# Variants of a nanobody against ClpS

The target is the ATP-dependent Clp protease adapter protein ClpS from Roseobacteraceae.

Target sequence: MMMADGPKDGDDTELLTKTRPKTKRPPLYKVMLLNDDFTPMEFVVLVLERFFGLNHAQAFEIMLTVHKKGLAVVGVFSHEIAETKVAQVMDFARRHQHPLQCTMEKEE

Starting nanobody, numbered sequentially along the chain: QLQLVESGGGLVQAGGSMRLSCAASGSISGQLMGWHRQAPGKQRELVAAIYDGGTYYDDSVKGRFTISRDNTKNTVYLQMNSLKVEDTAVYYCARTLNLGPSWQYWGQGTQVTVSS

The two are predicted to dock like this:
Amino acid sequence: MMMADGPKDGDDTELLTKTRPKTKRPPLYKVMLLNDDFTPMEFVVLVLERFFGLNHAQAFEIMLTVHKKGLAVVGVFSHEIAETKVAQVMDFARRHQHPLQCTMEKEE
Amino acid sequence: QLQLVESGGGLVQAGGSMRLSCAASGSISGQLMGWHRQAPGKQRELVAAIYDGGTYYDDSVKGRFTISRDNTKNTVYLQMNSLKVEDTAVYYCARTLNLGPSWQYWGQGTQVTVSS
Repeated sequence: MMMADGPKDGDDTELLTKTRPKTKRPPLYKVMLLNDDFTPMEFVVLVLERFFGLNHAQAFEIMLTVHKKGLAVVGVFSHEIAETKVAQVMDFARRHQHPLQCTMEKEE
Repeated sequence: QLQLVESGGGLVQAGGSMRLSCAASGSISGQLMGWHRQAPGKQRELVAAIYDGGTYYDDSVKGRFTISRDNTKNTVYLQMNSLKVEDTAVYYCARTLNLGPSWQYWGQGTQVTVSS
């Protein structure tokens, strides 16, 4: 019989707390586009629509934010999805010979 | 290559209205078109922009100014209502094709003077 309930074993409460899974959300990651002076705006809109499912108005607002502020968050995803989005955008941009930069950082 | 010509500026009383036009020598479809202004002694600032159904307005003009375009005439408009003395500036039409902060093509500007 596992010792269970010794009153000295406030450690049991502490141990139970330590071994109980904490309520955690998986960390989320912001995916961002950065400005540059060479990537065409039509290409940025295509990227936003194709890889992020944004409509034209949403894509415009993000593009204008990148233009004005130097960067914009395009979306927030799980780590694996964010990495995939970044890789897809970077590969697509480079194959079309555009210097568009896409990056990610942990939200918070 | 691309030329932008602004028109419609002049003198107007505070509270009045004015419409600026920007005629482009070529197609403006698929391009970010914007109106900027520069008041004496101040830096040029973006006032409004338009791209394929999306618009932007600086907070100082929101609700008073309306940007629109006519792709068949390659013309962008700025309707300015409820004008204030602080709207006095040279207004420039500009265009960019690219993501960066630089605007690639500029008009020569049109003076708007709002008198009290």

All structures and binding effects described here are predictions rather than measurements, and they may be mistaken.

When introduced into the starting binder, the CDR2 mutation Y51F has essentially no effect on predicted binding. It removes the hydroxyl from an aromatic ring, but neither version can be placed reliably on the target, so there are no contacts to compare. The starting design remains the running best.

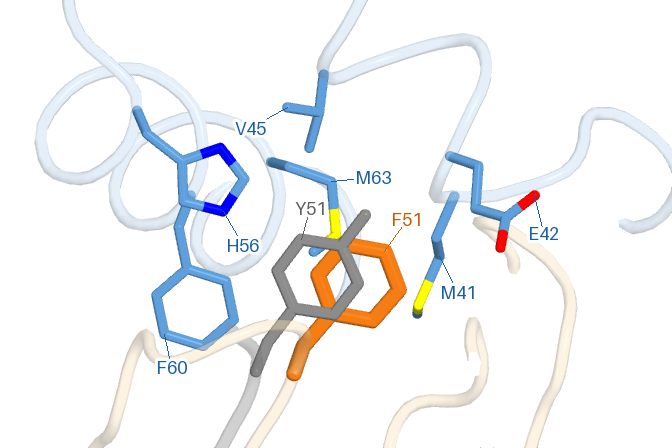
Y51F is shown with target M41, E42, V45 and F60, with the old side chain in gray, the new one in orange and target residues in blue. Each close-up shows one of several predicted models, with close polar atoms joined by dashes; the text goes by what most predictions agree on, which may be fewer bonds.

Within the binder, the paired changes G30A in CDR1 and W103L in CDR3 decrease predicted affinity. One adds a methyl group to a flexible position, and the other replaces a large ring with a smaller aliphatic group. The binding geometry is still uncertain, leaving the loss unexplained, and neither mutation is kept.

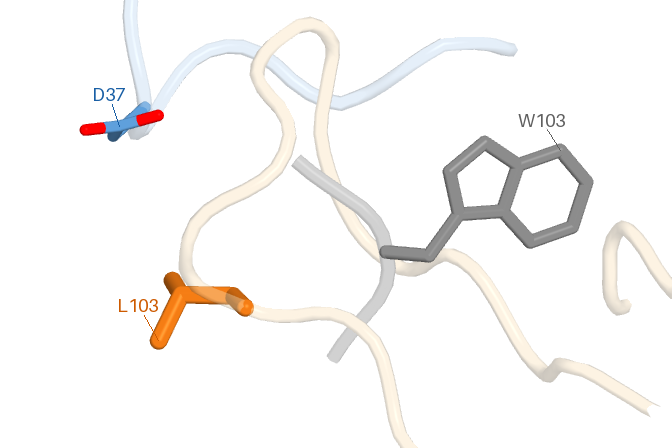
W103L is shown with target D37, with the old binder laid onto the new pose.

Introducing G54S into CDR2 greatly raises predicted affinity. The nanobody now takes a well-defined position, with its S54 resting against F60 in a target helix. Serine offers a small contact surface that glycine lacks and allows the backbone less freedom, and either property may help settle the loop. This variant becomes the running best.

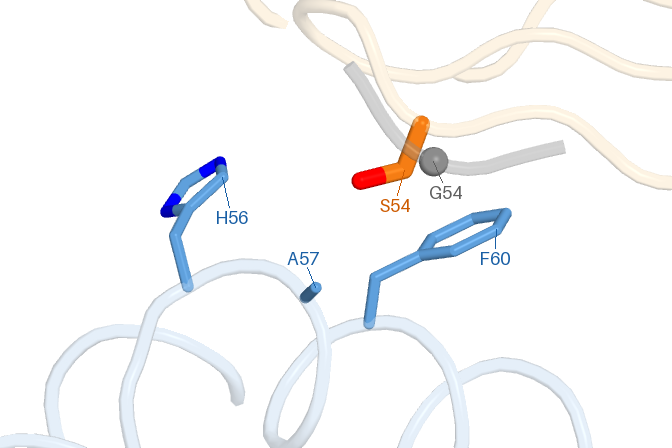
G54S is shown with target H56, A57 and F60.

When introduced together, Y51I in CDR2 and N98S in CDR3 impair predicted binding. Beforehand, binder Y51 lies against target V45 and F60, while binder N98 hydrogen-bonds to the backbone of target D37 and meets F38 and T39 in the same loop. Afterwards, the complex is no longer modelled with confidence. The smaller side chains may fail to replace those contacts, though their effects cannot be separated. Both are dropped.

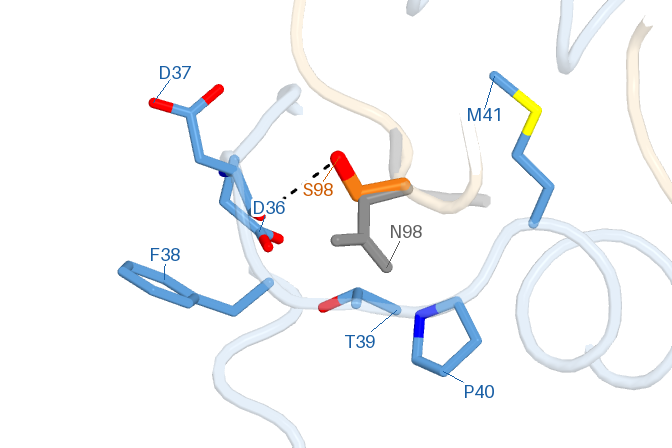
N98S is shown with target residues D36 through M41.

The P101A change in CDR3 decreases computed affinity and is set aside. Proline and alanine both just graze target N35, D37 and H67, so contacts do not explain the difference. The proline ring may instead help hold the loop in shape.

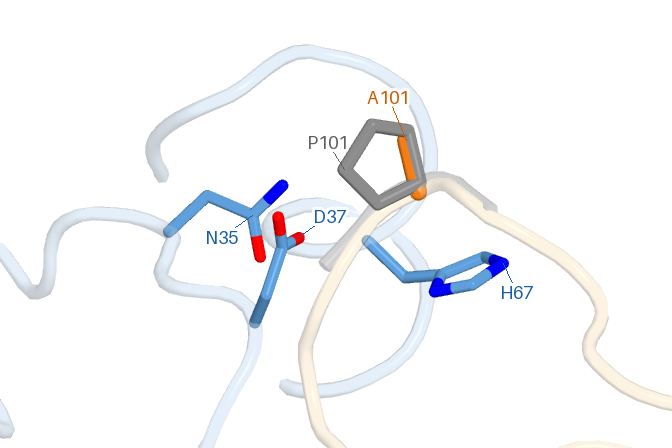
P101A is shown with target N35, D37 and H67.

Introducing N98L into CDR3 raises predicted affinity by a large margin. The hydrogen bond to the target's D37 backbone disappears, and leucine makes only light contact with target residues D37 through M41 and H67. Such slight contacts do not readily account for the gain. One possibility is that a nonpolar side chain costs less to shield from water here than an amide does. L98 joins S54 in the running best.

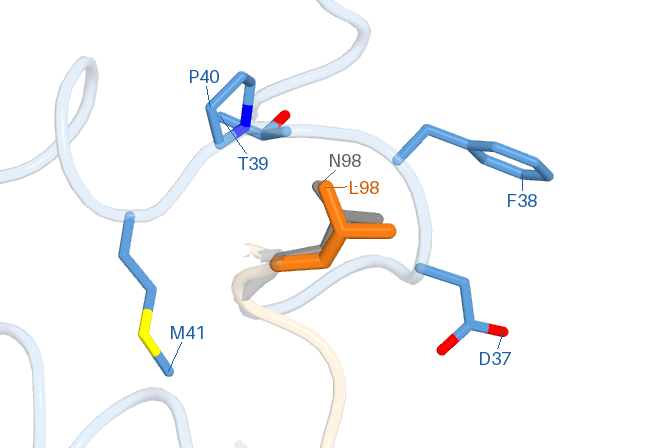
N98L is shown with target residues D37 through M41.

When introduced into this binder, Y51I and L98Y severely impair predicted binding. Binder I51 keeps the contact with target F60 but exchanges V45 for M63 and L64, while binder Y98 presses against target D37, F38 and P40. Other contacts shift too. Binder S54 and L32 leave target F60, L32 meets target L64 and H67, and binder D52 moves from target H56 to F60. This suggests a less favorable seating of the nanobody, and the pair is discarded.

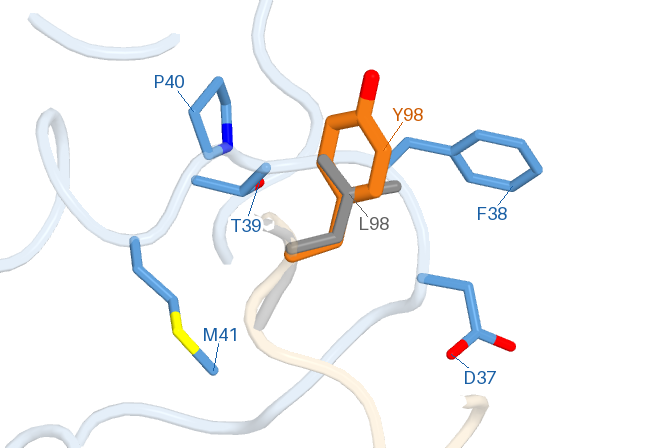
L98Y is shown with target D37, F38, T39, P40 and M41.

Within CDR2, the combined Y51F and S54N changes increase predicted affinity. Where tyrosine touches target V45 and F60, phenylalanine also reaches M41, E42 and M63, a largely nonpolar patch that plausibly suits a ring without a hydroxyl. Binder N54 keeps target F60 and adds A57. Elsewhere, binder L32 gains target L64, and binder D52 comes near the similarly charged target E42. Both mutations enter the running best, although neither can be credited alone.

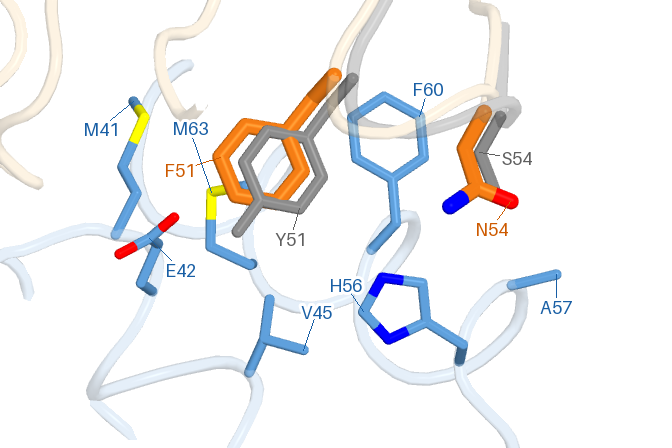
Y51F and S54N are shown with target M41, E42, V45, A57, F60 and M63.

Introducing D52N into CDR2 keeps predicted affinity about the same. The neutral amide removes the like-charge pairing with target E42 but also loses the hydrogen bond to target H56, and it only brushes the two residues. These effects may cancel, and the running best retains D52.

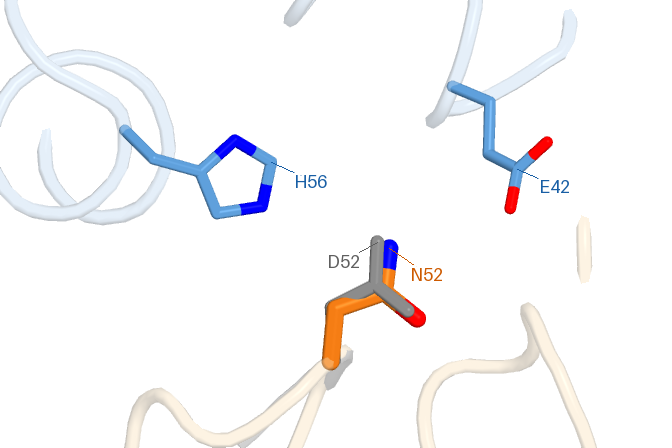
D52N is shown with target E42 and H56.

When introduced into CDR3, L99W and S102N strongly impair predicted binding. Binder L99 sits among target N35, T39, V44 and V66. Tryptophan keeps these neighbors, extends to target L33, I62, M63 and L100, and hydrogen-bonds to the target's L34 backbone, but the backbone bond to target H67 is lost. Binder position 102 trades a glancing contact with H67 for a hydrogen bond to target D37. The added contacts may come at the price of crowding, though this round does not isolate the tryptophan. Neither mutation is retained.

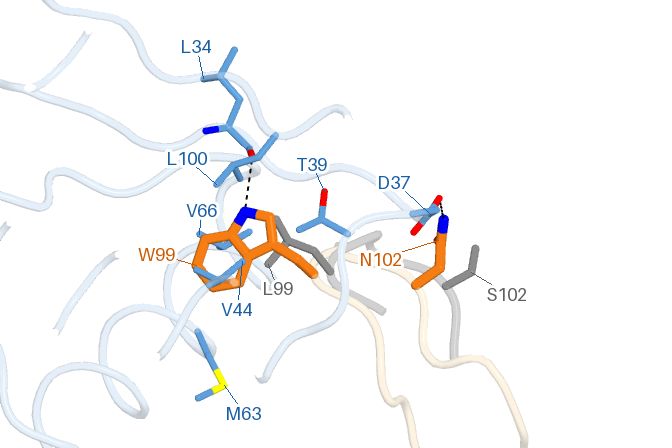
L99W and S102N are shown with target L34, D37, T39, V44, M63, V66 and L100.

Within the binder, N54D and L98F together decrease predicted affinity. Binder D54 still touches target A57 and F60 and adds a hydrogen bond to H56, which binder F51 now also meets. Binder F98 spreads over target D37, F38 and P40, whereas leucine rests on D37. Extra negative charge in CDR2 or the bulky ring could be responsible, and the running best is unchanged.

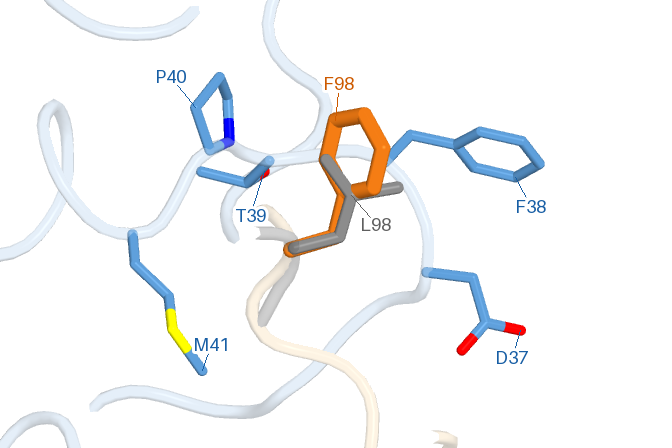
L98F is shown with target residues D37 through M41.

Introducing L98F and G100F into CDR3 sharply lowers predicted affinity, and no reliable binding geometry remains. In the running best, L98 touches target D37, and the backbone of G100 hydrogen-bonds to target H67 and the backbone of target D36. Glycine probably permits a close approach that a ring would obstruct, although L98F may share in the loss. The pair is rejected.

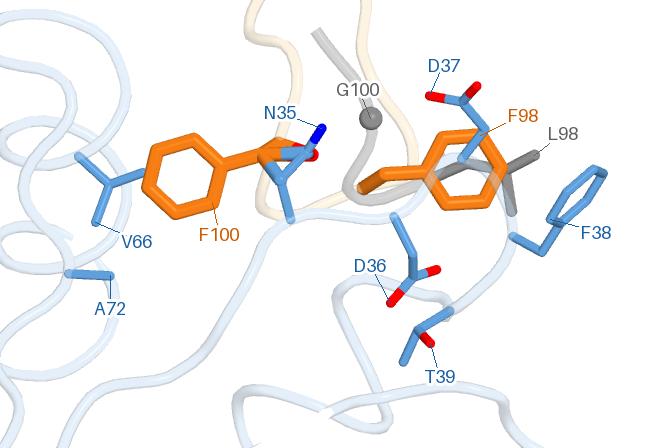
G100F and L98F are shown with target residues N35 through T39, V66 and A72.

When introduced into CDR1, G30S has no appreciable effect on predicted binding. Glycine scarcely reaches target E42, while serine contacts it and forms a hydrogen bond. That bond may merely replace one with water, and the running best keeps G30.

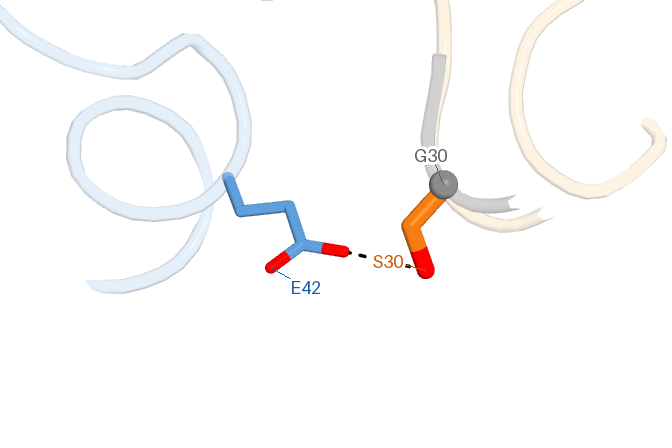
G30S is shown with target E42.

The P101G change in CDR3 decreases modelled affinity. The faint contacts with target N35, D37 and H67 persist, and binder Y56 gains packing against target K68. As with alanine, a loss of loop rigidity is a likelier cause than any contact, and proline stays.

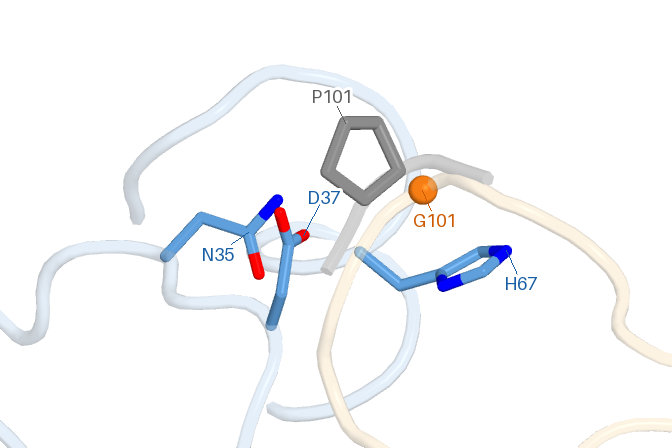
P101G is shown with target N35, D37 and H67.

Introducing L99M into CDR3 lowers predicted affinity. Methionine preserves the backbone hydrogen bonds to target T39 and H67, adds one to N35, and newly touches M41 and M63, while binder L98 gains target P40. These contacts do not explain the decline. Branched leucine may fit the pocket better and give up less freedom on binding, and it remains in the running best.

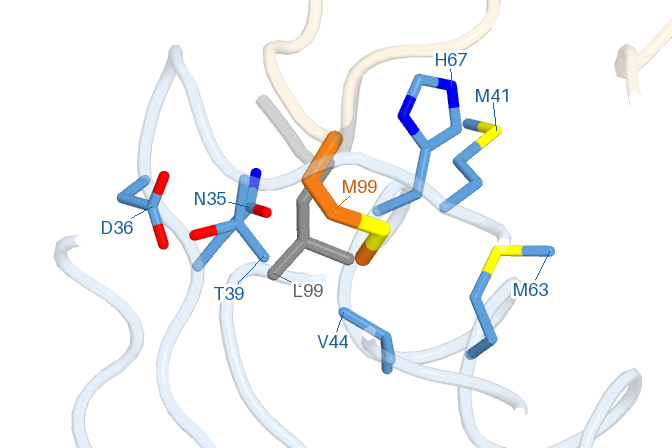
L99M is shown with target N35, T39, M41, V44, M63 and H67.

When introduced together, F51M in CDR2 and W103Y in CDR3 impair predicted binding. Binder M51 keeps target M41, E42 and F60 but loses V45 and M63. Binder Y103, like tryptophan, lies against target H67 and hydrogen-bonds to it. Binder D52 also loses its bond to target H56, and binder N54 and Y56 lose target A57 and F60, respectively. The pattern points toward a loosened CDR2, though neither mutation is tested alone. Both are dropped.

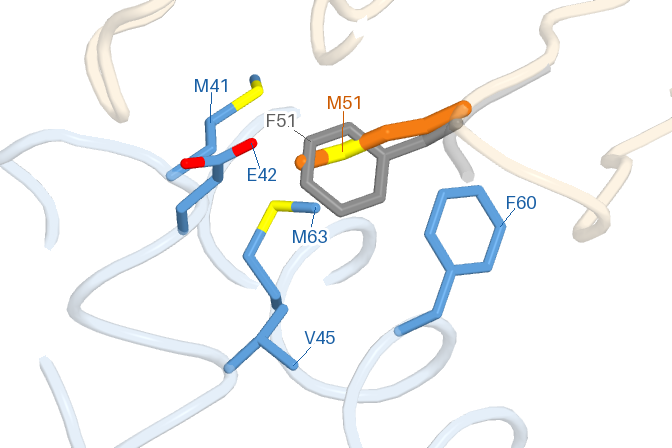
F51M is shown with target M41, E42, V45, F60 and M63.

The best design overall is that of the eighth round, which differs from the start by Y51F, G54N and N98L. It is predicted to bind far better than the start, through a confidently modelled interface.

Final sequence: QLQLVESGGGLVQAGGSMRLSCAASGSISGQLMGWHRQAPGKQRELVAAIFDGNTYYDDSVKGRFTISRDNTKNTVYLQMNSLKVEDTAVYYCARTLLLGPSWQYWGQGTQVTVSS

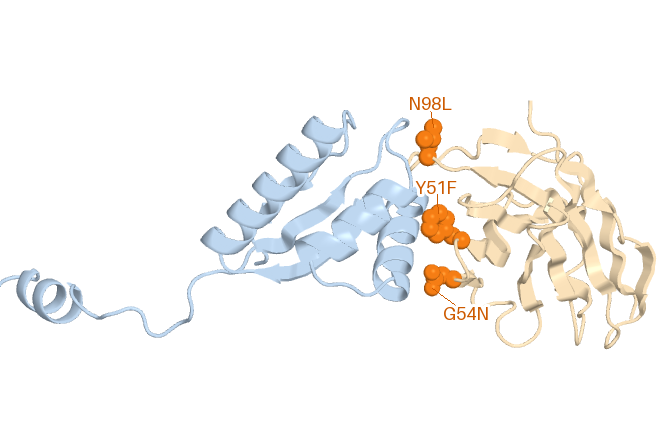
The whole final complex is shown with the target in pale blue, the binder in pale orange and the side chains that differ from the start as orange spheres.

Against the target's helices, the predictions favor an aromatic ring at binder position 51, with phenylalanine covering target M41, V45, F60 and M63 in the best design. Binder position 54 does well with a small, neutral polar side chain beside target F60. Binder L32, D52, Y56 and W103 supply surrounding contacts.

Along the target's N35 to P40 loop and the adjoining M41, the predictions favor a CDR3 that makes backbone hydrogen bonds through its L97, L99 and G100. The preferred side chains are leucine at 98 and 99, followed by glycine at 100 and proline at 101. Glycine at 54, methionine at 99, and alanine or glycine at 101 are best avoided. Aromatic rings at 98 to 100, loss of the ring at 51 and aspartate at 54 also look unfavorable, though only on the evidence of paired mutations. Overall, the predictions appear to reward close fit and a well-shaped loop more than additional contacts or hydrogen bonds.